Researcher: The target is a bacterial clan AA aspartic protease: MTIIPFTLLNLQGDGYHIVLEVEIFDRSFNMVLDTGASKTVLDKATVISSGLAEQDLQSTDILSTGLGTNSMESFILHLPKLRIREWEIKKVDVAVLDLSSINYAYEQMGIEPVIGVLGGDILTRYGAVIDYNKHTVRLRSRPVRKN

The starting design is a 72-residue minibinder: QEEEKEEEFEEEVAEAQKFMKKARANKKKIRKERKKGGGGDKKEFKRKLIQFIKFFLLMLRTMLKIFMLSLQ

Predicted starting complex, target first:
Amino acid sequence: MTIIPFTLLNLQGDGYHIVLEVEIFDRSFNMVLDTGASKTVLDKATVISSGLAEQDLQSTDILSTGLGTNSMESFILHLPKLRIREWEIKKVDVAVLDLSSINYAYEQMGIEPVIGVLGGDILTRYGAVIDYNKHTVRLRSRPVRKN
Amino acid sequence: QEEEKEEEFEEEVAEAQKFMKKARANKKKIRKERKKGGGGDKKEFKRKLIQFIKFFLLMLRTMLKIFMLSLQ
């Protein structure tokens, strides 16, 4: 069990975003923690510019088939490791999409960019507990079991 | 079973299209406000940025749901 501090961003009273520092390939990034996101997702441009190999992105037509002309490119990336403080998991699959528009908006507000969104797939698997009072999230070291 | 998954998929597609339109519209408003120089109404510009972030995240959530349903 690992307790991880987060930053709570107050967007002028119109919303609160949870931001964590994560480590991917021994590099530090920020992620938005979003319980409403069913899949963990990384920003394509940030993944490529950080030296994560572009050829390891597995292109899919999932979104273009389902959404047609309103879609965007989508990929699957098999991360060898994801680490947050002392908490570490290996061999995790994530989506990769173009998130540059959110980072542009963050930049215009003086907020550091993010590599992605930490989603409910990881949060539920590792029994996440969000403490808005302490500004922490608790993650289990092993996946929770379903019986 | 298969019919329930197809109905859920189509509902998520419709939701995603709705939020994509709203996010696109808000992005357009942000670009127009920036071209006005921004200095005269910074509160309104930031408000538009926050609204864009809100709809972008809603769009992202629905796109990720579609992604997950397609992987099953």

How does it sit?

Modeller: Structures and changes in binding here are all computed, not measured. The binder's second helix makes most of the contact. Its L49, I50, F52, I53, F56 and L57 cover a largely hydrophobic patch around the target's L11, I102, A105 and M109. Further along, binder R61 forms a salt bridge with target D34, while L60, L64 and F67 rest against the target's strands. The first helix touches more lightly, near target L67, S101 and Y104.

Researcher: What does A16G/Q17H do in the first helix?

Modeller: The variant ranks level with the start, which remains the current lead. Binder position 16 only grazes target L67 either way. H17 packs against that leucine and hydrogen-bonds to its backbone, but binder K27 loses its bond to target S101.

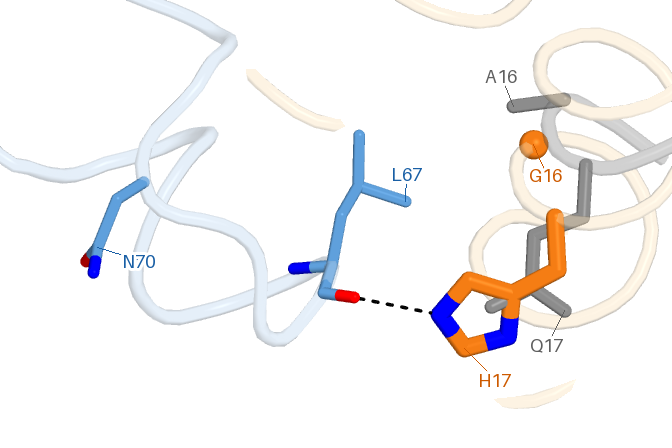
A16G/Q17H near target L67 and N70, with old side chains gray, new ones orange and target residues blue. Each close-up shows one of several predicted models, with close polar atoms joined by dashes; the text counts only contacts that most of the models share.

Researcher: And I50L/L60Q in the second helix?

Modeller: Predicted affinity decreases sharply, and no reliable pose emerges. Binder I50 originally lies against target L11, Q12, D14 and M109, and L60 against V41 and L99. A polar glutamine between those last two hydrophobic residues is the likelier culprit, though the replacements are not separated.

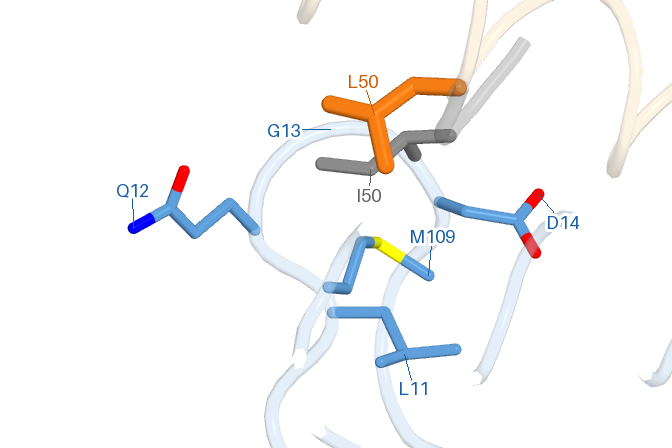
I50L beside target L11, Q12, D14 and M109.

Researcher: What about I53S, on the same helix?

Modeller: It is predicted to destabilize the complex. Isoleucine packs against the target's I102, A105 and Y106, whereas serine just brushes A105. The small polar side chain probably leaves a hydrophobic hollow unfilled.

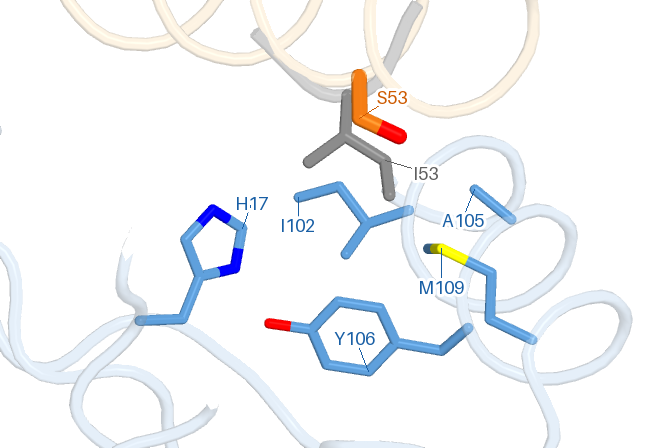
I53S with target I102, A105 and Y106.

Researcher: How does M20A/I50T fare?

Modeller: It is a poorer predicted binder. A20 gives up methionine's faint contact with the target loop around N70. T50 keeps target L11 and D14 but loses Q12 and M109, and the first helix loses its hydrogen bonds to target S101 and Y104. Binder K54 gains a salt bridge to D14, apparently too little to compensate. Neither replacement can be blamed alone.

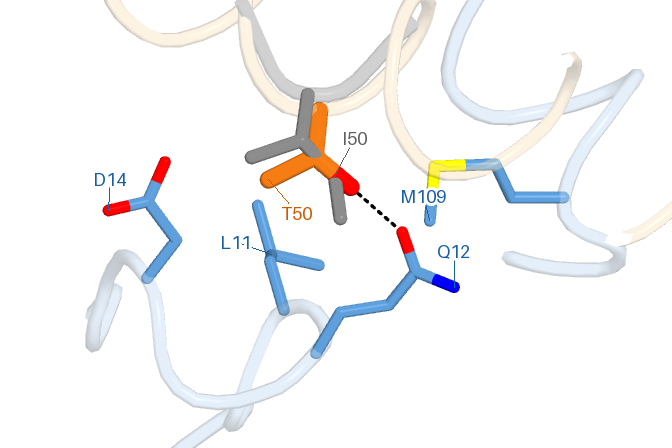
I50T among target L11, Q12, D14 and M109.

Researcher: What happens with K65Q/S70N, toward the second helix's end?

Modeller: Predicted affinity holds steady. Q65 retains the backbone hydrogen bond to target S38, and N70 touches target I62 as serine does. Both contacts seem to tolerate these polar substitutes.

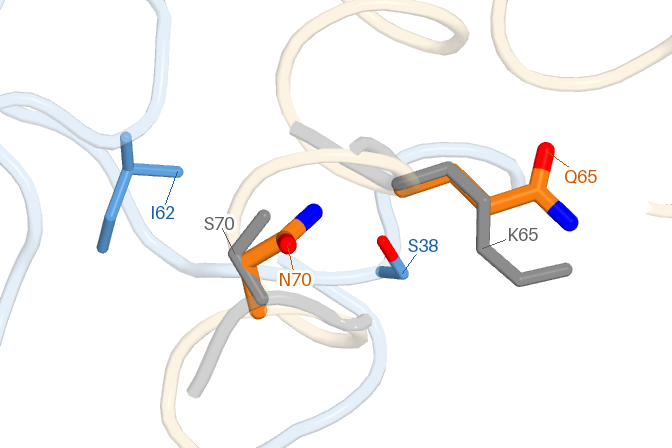
K65Q/S70N next to target S38 and I62.

Researcher: And V13L/K36E in the first helix?

Modeller: The ranking barely moves. The longer L13 reaches target G66 as well as L67, with no evident benefit. Binder position 36 has no lasting target contact with either charge.

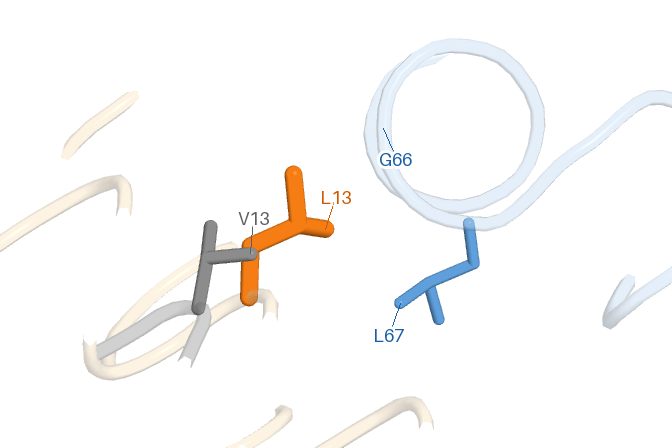
V13L beside target G66 and L67.

Researcher: What does Q17I/M20L do on that helix?

Modeller: It is neither a better nor a poorer predicted binder. I17 trades a faint touch on target L67 for packing against L63, N70, S71 and M72, and L20 settles on M72. However, binder M63 and I66 come away from L67, so contact may be redistributed more than improved.

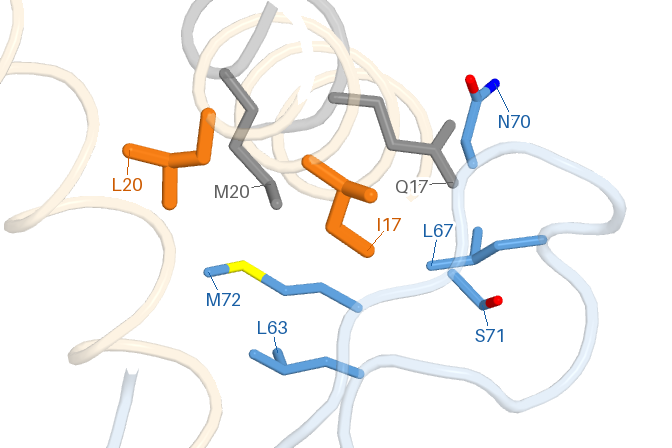
Q17I/M20L near target L63, L67, N70, S71 and M72, with the old binder laid onto the new pose.

Researcher: How about L49Q in the second helix?

Modeller: Predicted affinity is essentially unchanged. Glutamine loses target A105 but still lies against Q108 and M109. This position may be near the patch's rim, where a polar tip can reach water.

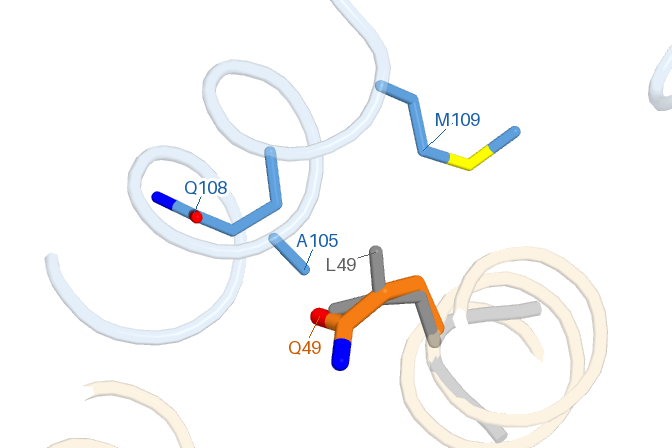
L49Q with target A105, Q108 and M109.

Researcher: And I50A/F67Y?

Modeller: It ranks alongside the current lead. A50 keeps target L11 and Q12 while losing D14 and M109, and binder I53 now reaches L11. Y67 preserves ring packing on target I62, S74 and A95, loses I76, and hydrogen-bonds to the backbone of F75. Both replacements may be tolerated, or one may offset the other.

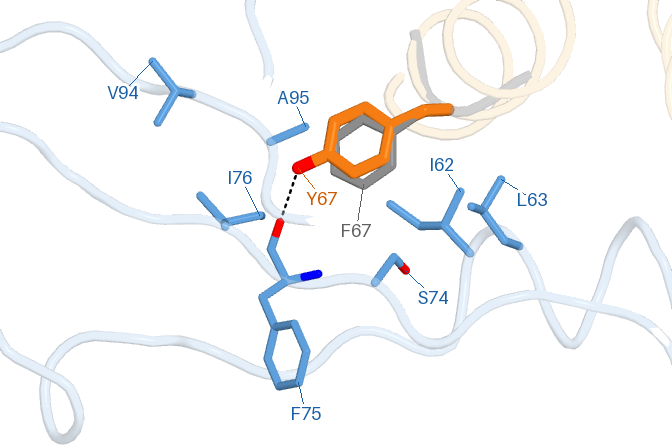
F67Y amid target I62, S74, F75, I76 and A95.

Researcher: What about F56E/L57P, midway along the second helix?

Modeller: The pair is predicted to destabilize the complex severely, leaving no trustworthy pose. Binder F56 normally covers target L99, S101 and I102, and L57 also touches I102. Glutamate would put a charge on this greasy surface, and proline tends to break helices. Either could be responsible.

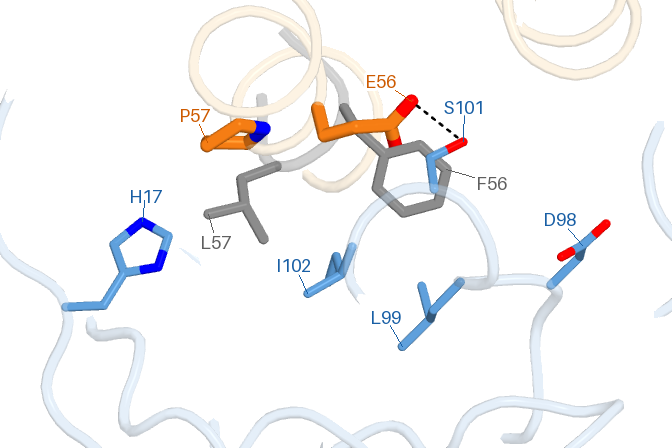
F56E/L57P facing target L99, S101 and I102.

Researcher: What does L49F do?

Modeller: It makes no appreciable difference to predicted affinity. The ring adds target Y104 to leucine's contacts, while binder R34 loses its hydrogen bond to that tyrosine. With glutamine also accepted, position 49 looks permissive.

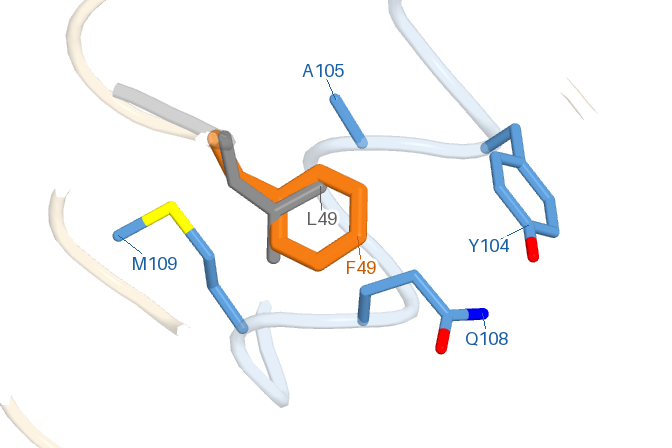
L49F against target Y104, A105, Q108 and M109.

Researcher: And the same replacement further along, L64F?

Modeller: That ranks far lower, and its placement becomes uncertain. Binder L64 packs against target K39 and V41 and makes a backbone hydrogen bond to S38. The site probably lacks room for a rigid ring.

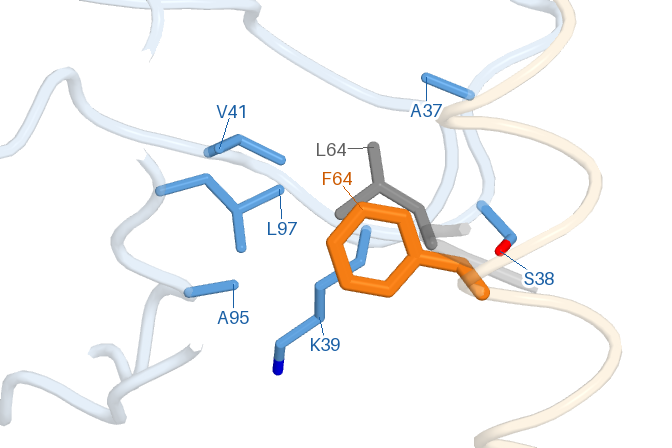
L64F by target S38, K39 and V41.

Researcher: How does F67A compare?

Modeller: It is a much poorer predicted binder, with no dependable pose. Alanine cannot span target I62, S74, I76 and A95 as phenylalanine does. Since the tyrosine variant holds its rank, a large ring seems important here.

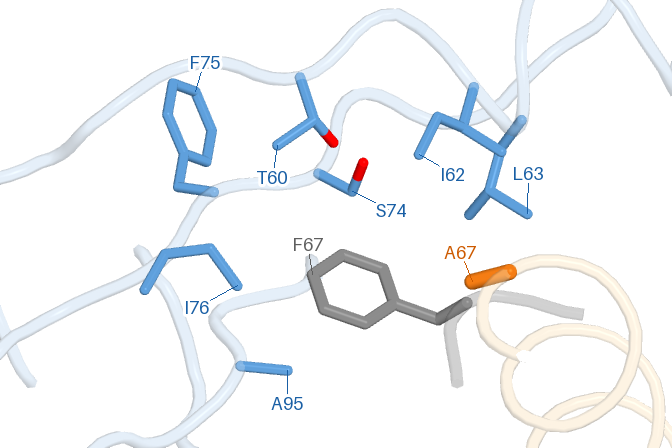
F67A surrounded by target I62, S74, I76 and A95.

Researcher: What about L60I?

Modeller: Predicted affinity increases, and this becomes the current lead. Isoleucine keeps target L99 and exchanges V41 for M72. Its earlier branch point may fit better while staying hydrophobic, though the contacts alone do not explain the gain.

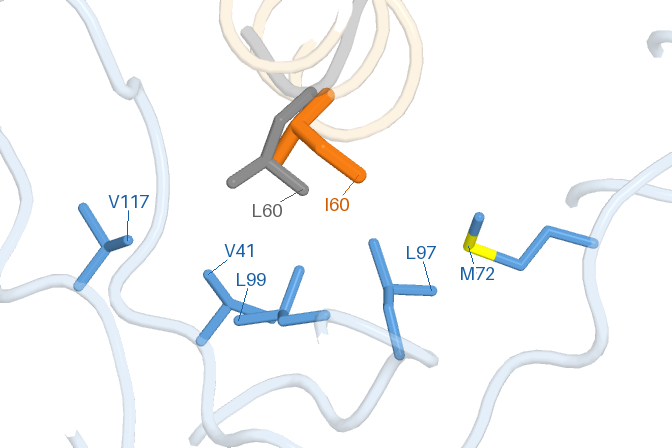
L60I among target V41, M72 and L99.

Researcher: What does K46R/K65T do on that background?

Modeller: It ranks higher than the current lead, so both replacements are kept. Binder K46 only skims target Q12 and Q108, whereas R46 packs against M109. T65 keeps the backbone bond to target S38 and adds another hydrogen bond to it, plausibly through its short, hydroxyl-bearing side chain. Either replacement could account for the gain.

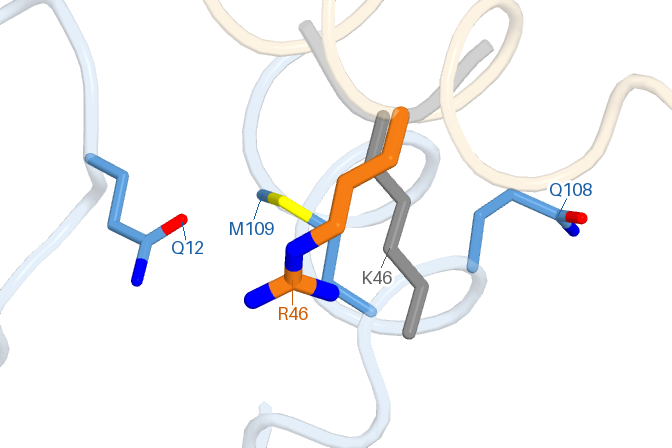
K46R near target Q12, Q108 and M109.

Researcher: And adding K27I/L57Y, one in each helix?

Modeller: This is predicted to stabilize the complex further, and becomes the current lead. Binder K27 by now hardly reaches target S101, while I27 packs on Y104. Y57 keeps leucine's contact with target I102, extends to H17 and V32, and hydrogen-bonds to Y106. A long ring with a polar tip seems suited to this mixed pocket, although the credit cannot be divided between the replacements.

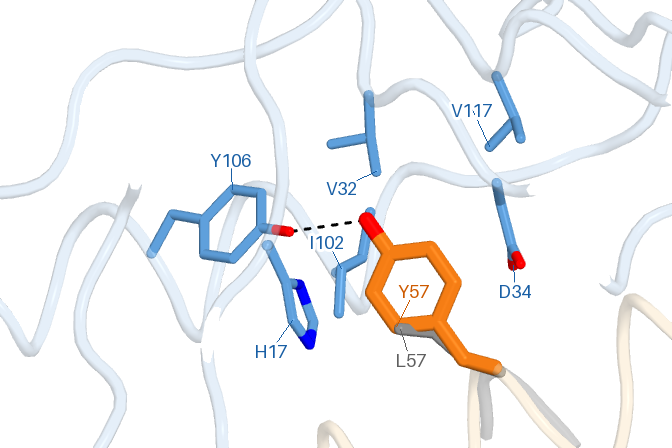
L57Y with target H17, V32, I102 and Y106.

Researcher: Which design is best overall?

Modeller: That one, carrying K27I/K46R/L57Y/L60I/K65T. It ranks far higher than the start, and its interface is predicted with confidence.

Its sequence is: QEEEKEEEFEEEVAEAQKFMKKARANIKKIRKERKKGGGGDKKEFRRKLIQFIKFFYLMIRTMLTIFMLSLQ

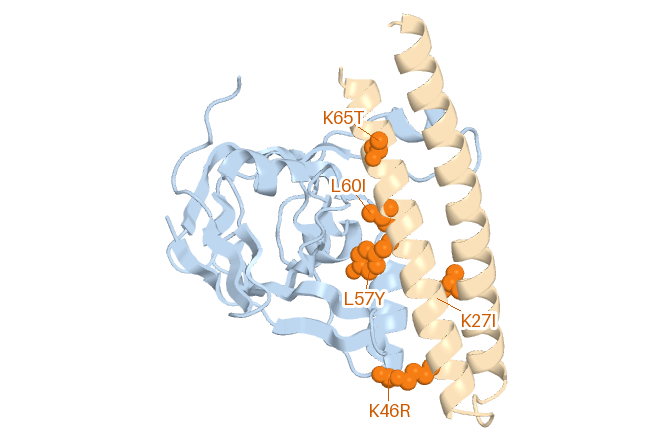
The final complex, with the target pale blue, the binder pale orange and side chains differing from the start as orange spheres.

Researcher: What does this target want from a binder?

Modeller: The predictions favor an unbroken helix with a hydrophobic face. On the binder, that means a bulky nonpolar residue at 53, isoleucine at 60, leucine at 64 and an aromatic ring at 67. F56 on target L99 and I102, and R61 paired with target D34, persist in the best design but are never varied alone. Y57, T65, R46 and I27 are favored within their pairs, adding packing or hydrogen bonds, while position 49 and several first-helix positions accept variety.

The predictions argue against shrinking binder positions 53 or 67, or putting phenylalanine at 64. Less certainly, since these come from paired replacements, they disfavor a charge at 56, proline at 57 and a polar side chain at 60.